# Shaping an antibody interface against a Cx9C motif protein

The target was mitochondrial Cx9C motif-containing protein 4 from Torulaspora, possibly a single domain of it: MSDPCKPEACAIQNCLISSDYKESKCQDLVDQLYRCCDKFYKEDGKENKSPCCPKPDLLALKMKQRGL

The starting binder was an antibody Fv: VH: EVKLVESGGGLVQPGGSRKLSCAASGFPFRVFDMAWVRQAPGKGPEWVAFIDLDGSEKYYADTVTGRFTISRENAKNTLYLEMSSLRSEDTAMYYCARVLSHNGKFNLFDYWGQGTSVTVSS VL: DVVMTQTPLSLPVSLGDQASISCRSSQSLVDSNGNTLLHWYLQKPGQSPKLLIYKASNRFSGVPDRFSGSGSGTDFTLKISRVEAEDLGVYFCSQSIQYPITFGGGTKLEIK

The site centered on a helical stretch of the target bearing Lys6, Gln13, Asn14, Leu16 and Ile17, with loops contributing Asp20, Tyr21 and Pro51 to Lys55. The antibody met it mainly through the three heavy-chain CDR loops, while light-chain Tyr54 and Phe60 lay against target Tyr21. Numbering runs sequentially along each chain, not by an antibody scheme.

Binding was never measured; every structure and outcome here was predicted by computation. Each design made one edit to the incumbent, the best design up to that point.

## CDR-H1 and the base of CDR-H3

The first design changed heavy-chain Asp33 to Asn, removing a charge from a residue that only grazed target Gln13. Checked in silico, it looked like a wash. Asn grazed Gln13 too, although heavy-chain Leu100 lost its packing on target Leu16. The charge seemed dispensable when the shape was kept.

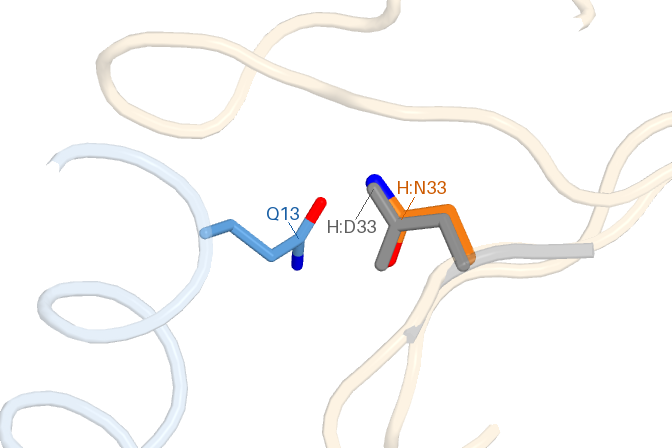
Heavy-chain Asp33 to Asn beside target Gln13, with the old side chain gray, the new one orange and target residues blue. Each close-up shows one of several predicted models, with close polar atoms joined by dashes; a bond that most other predictions lack is treated as absent in the text.

Heavy-chain Asp33 to Thr put a β-branched side chain at the same light contact with Gln13. Following this edit, the complex was predicted to be less stable. The model could not place it with confidence, so no contacts could be read. Since Asn was tolerated, shape was a likelier cause than charge.

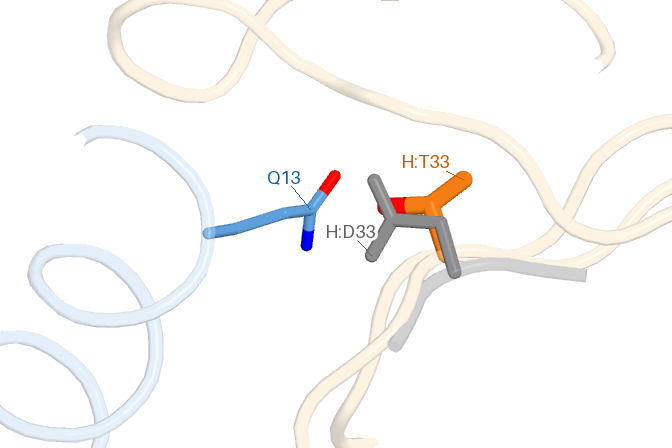
Heavy-chain Asp33 to Thr, with target Gln13.

Heavy-chain Pro28 to Leu replaced a CDR-H1 residue that had no consistent contact with the target. The predicted consequence was greatly strengthened binding, and this design became the incumbent. Leu brushed target Val30, Leu33 and Tyr34, and heavy-chain Arg30 gained a hydrogen bond to the backbone of target Pro51. Reaching a hydrophobic patch may have helped, but such light contacts hardly explained the size of the gain; removing proline's backbone constraint may also have let the loop settle.

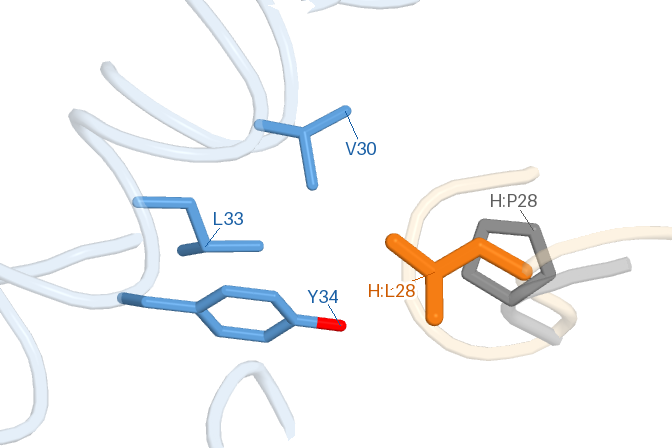
Heavy-chain Pro28 to Leu, with target Val30, Leu33 and Tyr34.

At the base of CDR-H3, heavy-chain Arg98 to Ser shortened a residue that just reached target Tyr21. In the model, the edit appeared neutral and was not kept. Ser made no lasting contact, and the loop lost interactions with target Asn14, Leu16 and Ile17. Heavy-chain Ala75 newly packed against target Lys55, perhaps compensating.

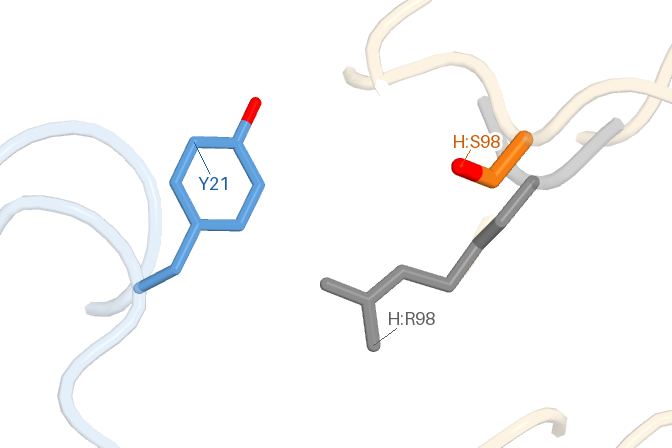
Heavy-chain Arg98 to Ser, with target Tyr21.

Heavy-chain Leu28 to Ile revisited the residue that brushed target Val30, Leu33 and Tyr34. Our calculations indicated that it was neutral toward complex formation, so Leu stayed. Ile packed against Val30 alone, suggesting that either aliphatic shape suited this patch.

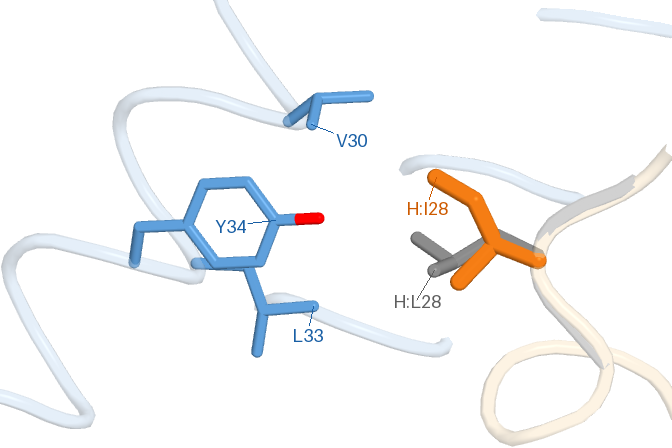
Heavy-chain Leu28 to Ile, with target Val30, Leu33 and Tyr34.

## CDR-H3 along the target helix

Heavy-chain Asn103 to Thr altered a residue that hydrogen-bonded to target Asn14 through both backbone and side chain. In terms of predicted binding, it was a step backward from the incumbent. Thr made only glancing contact with Asn14, and heavy-chain Asn107 came off target Ile17. The shorter, branched side chain probably could not support the same loop geometry.

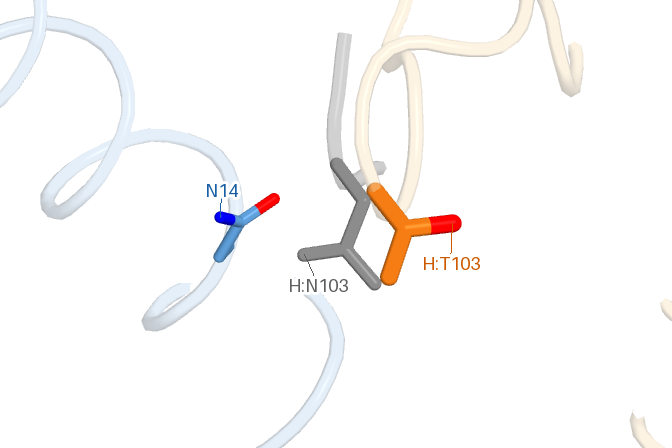
Heavy-chain Asn103 to Thr, with target Asn14.

Next door, heavy-chain His102 to Tyr enlarged a ring that rested on target Ile17. Checked computationally, this looked like an upgrade, and it was carried forward. Tyr packed against both Asn14 and Ile17. These lie about one helical turn apart, and the larger ring plausibly covered the pair better.

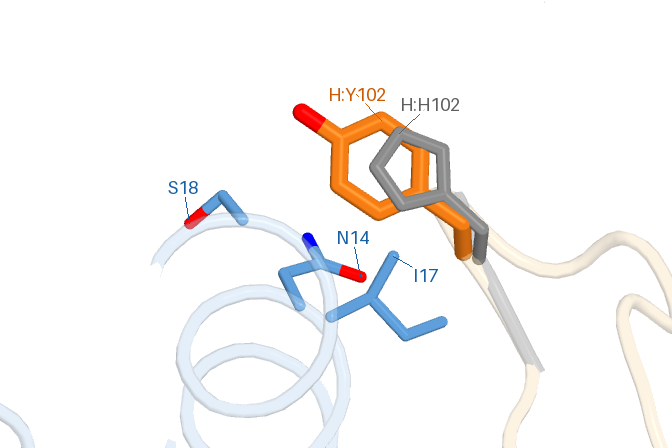
Heavy-chain His102 to Tyr, with target Asn14, Ile17 and Ser18.

Heavy-chain Asp110 to Val made a nonpolar residue of one that both packed against target Tyr21 and hydrogen-bonded to it. Following the edit, the modelled complex was far less stable. Val kept the packing but could not form the bond. Light-chain Tyr54 also left Tyr21, heavy-chain Asn107 left target Ile17, and heavy-chain Asp33 lost a hydrogen bond it had acquired with target Gln13. The carboxylate seemed to hold a wider arrangement in place.

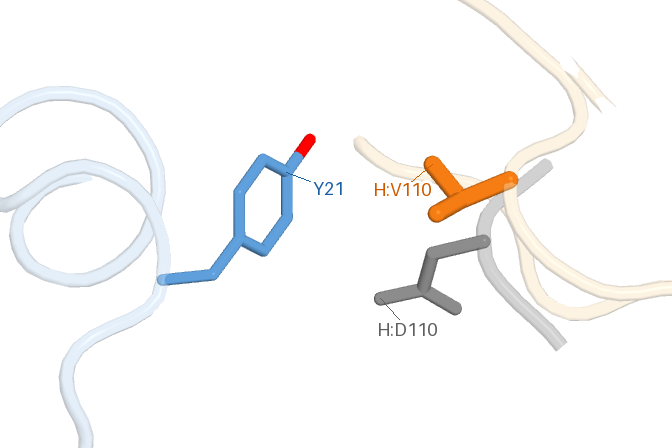
Heavy-chain Asp110 to Val, with target Tyr21.

Heavy-chain Ser101 to Leu added bulk to a residue whose backbone hydrogen-bonded to target Gln13. The computed consequence was severely weakened binding. Leu merely skimmed Gln13 and Ile17, and the backbone bond disappeared, along with that from heavy-chain Asn103 to target Asn14. Heavy-chain Leu100 and Tyr102 also lost some packing. A large side chain probably pushed the loop off the helix, which would explain how backbone bonds could depend on side-chain size.

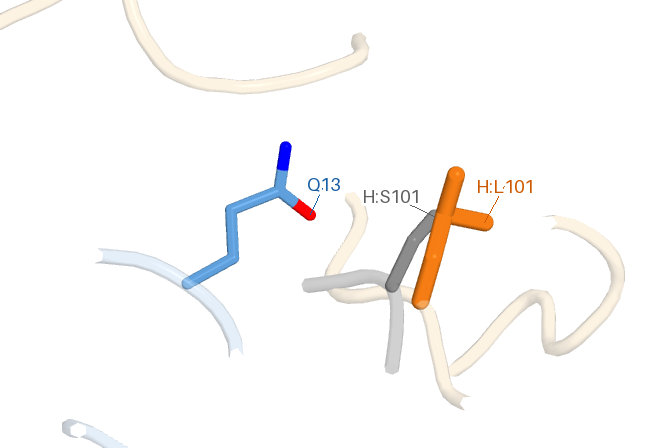
Heavy-chain Ser101 to Leu, with target Gln13.

Heavy-chain Leu100 to Val trimmed a residue that lay against target Gln13, Leu16, Ile17 and Tyr21. According to the prediction, this boosted binding, and the design took over as incumbent. Val packed only on Gln13 and Ile17, and heavy-chain Asn103 lost its side-chain bond to target Asn14 while keeping the backbone one. The contacts did not explain the gain, though a compact residue may have seated the loop with less strain.

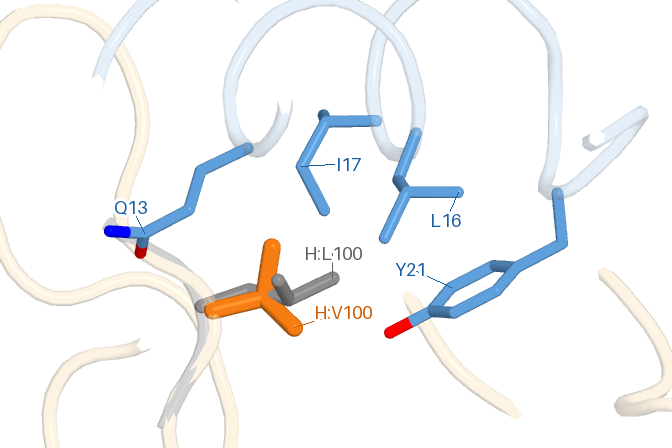
Heavy-chain Leu100 to Val, with target Gln13, Leu16, Ile17 and Tyr21.

Heavy-chain Leu108 to Ile reshaped a residue on the fringe of target Ile17 and Tyr21. Our calculations indicated no real effect on complex formation, and Leu was retained. Ile touched the same pair just as lightly, so branching probably mattered little here.

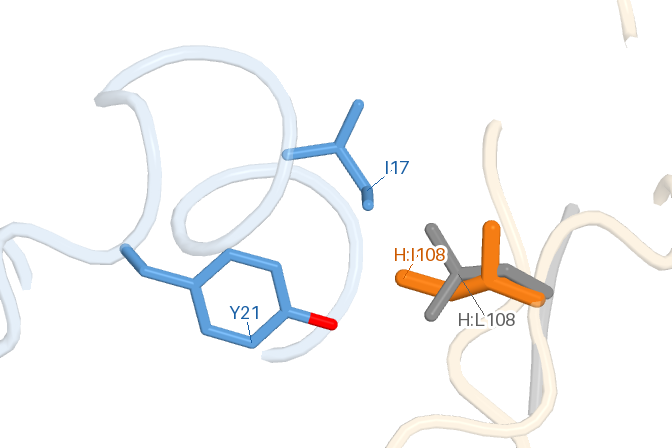
Heavy-chain Leu108 to Ile, with target Ile17 and Tyr21.

## Across the heavy-chain and light-chain loops

In CDR-H1, heavy-chain Phe32 to Gly removed a ring that packed against target Gln13 and Leu16. For predicted binding, this was a long step back from the incumbent. Gly scarcely reached Gln13, and the hydrogen bonds from heavy-chain Ser101 to Gln13 and from heavy-chain Asp110 to target Tyr21 both broke. Shifts in the packing of heavy-chain Leu53 and Val100 did not make up the loss. The ring likely covered Leu16 and braced CDR-H3, while glycine may also have loosened the backbone.

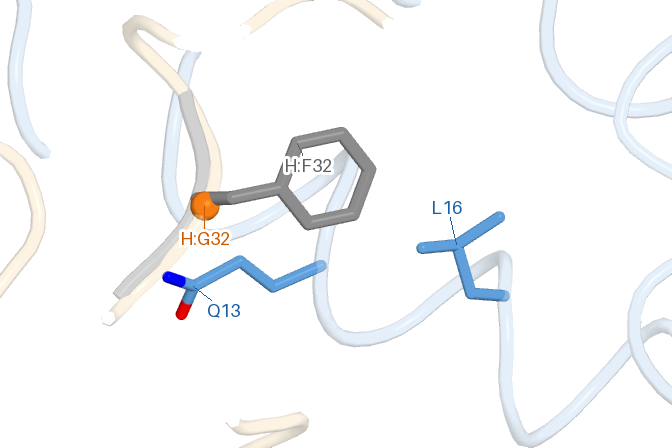
Heavy-chain Phe32 to Gly, with target Gln13 and Leu16.

Light-chain Asn33 to Asp added a charge to a CDR-L1 residue with no persistent target contact. Checked in silico, it made no appreciable difference and was set aside. Asp likewise found no partner, presumably because it lay too far away.

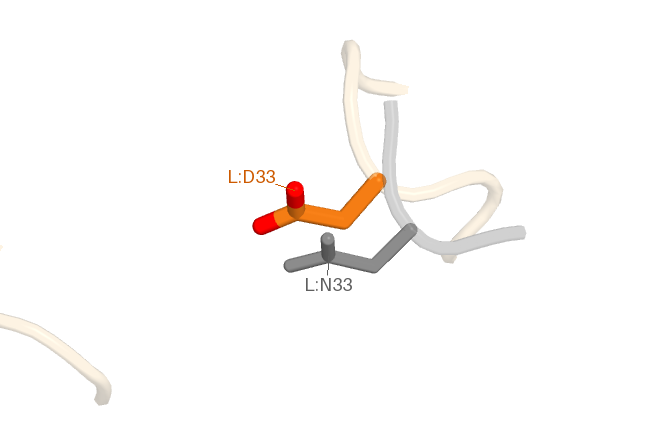
Light-chain Asn33 to Asp, with no target residue near enough to draw.

Heavy-chain Tyr102 to Ser took away the ring spanning target Asn14 and Ile17. With this edit, the complex was predicted to be less stable. Ser only grazed Asn14, and new packing of heavy-chain Leu53 on target Lys6 did not compensate. Together with the His result, this suggested that the position rewarded broad coverage of the helix.

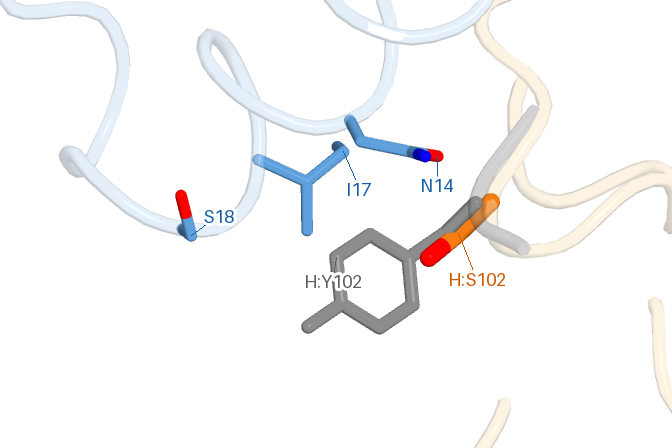
Heavy-chain Tyr102 to Ser, with target Asn14, Ile17 and Ser18.

In CDR-H2, heavy-chain Asp54 to Ile replaced a residue that formed a salt bridge with target Lys6 and packed against Lys6 and Pro51. The expected consequence was preserved binding, leaving the incumbent in place. Ile packed on target Asp3, Lys6, Pro51 and Cys52, but the salt bridge went, as did the hydrogen bond from heavy-chain Ser56 to Lys6. Wider packing may have offset these losses, particularly as heavy-chain Asp52 still paired with the lysine.

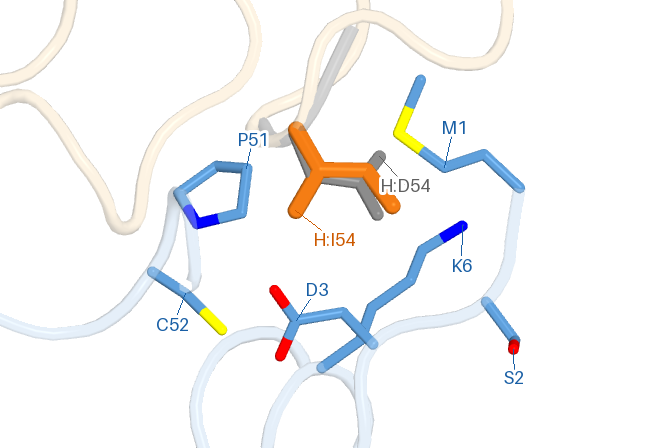
Heavy-chain Asp54 to Ile, with target Asp3, Lys6, Pro51 and Cys52.

## The assembled interface

The best design carried three heavy-chain edits: Pro28 to Leu, His102 to Tyr and Leu100 to Val. It was predicted to bind far better than the starting antibody, with a confidently modelled interface.

Its sequence was: VH: EVKLVESGGGLVQPGGSRKLSCAASGFLFRVFDMAWVRQAPGKGPEWVAFIDLDGSEKYYADTVTGRFTISRENAKNTLYLEMSSLRSEDTAMYYCARVVSYNGKFNLFDYWGQGTSVTVSS VL: DVVMTQTPLSLPVSLGDQASISCRSSQSLVDSNGNTLLHWYLQKPGQSPKLLIYKASNRFSGVPDRFSGSGSGTDFTLKISRVEAEDLGVYFCSQSIQYPITFGGGTKLEIK

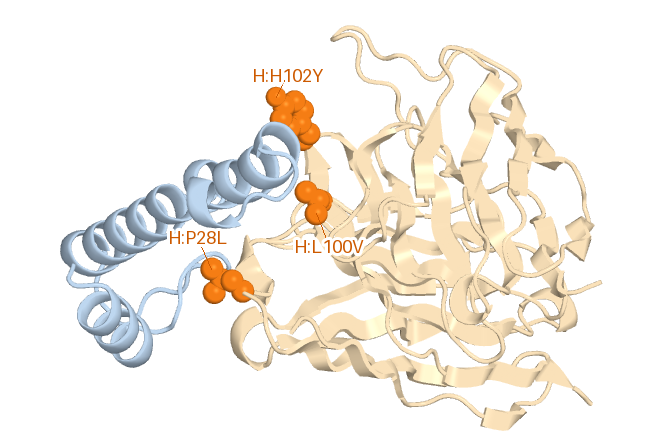
The whole final complex, with the target pale blue, the binder pale orange and the side chains that differ from the start as orange spheres.

The predictions favored a binder that fitted closely along the target helix from Gln13 to Ile17 and held on to Tyr21. On the heavy chain, that meant the Phe32 ring against target Gln13 and Leu16, a compact Val100, a small Ser101 and Asn103 presenting their backbones to target Gln13 and Asn14, and a broad Tyr102 over target Asn14 and Ile17. Heavy-chain Asp110 supplied the hydrogen bond to target Tyr21, and Leu or Ile suited heavy-chain position 28 beside the target's hydrophobic patch. Near target Lys6, heavy-chain position 54 accepted either an acidic or an aliphatic side chain.

The heavy-chain changes that the predictions disfavored most were bulk at 101, loss of the side chain at 32 and a nonpolar residue at 110, followed by Ser at 102 and Thr at 33 or 103.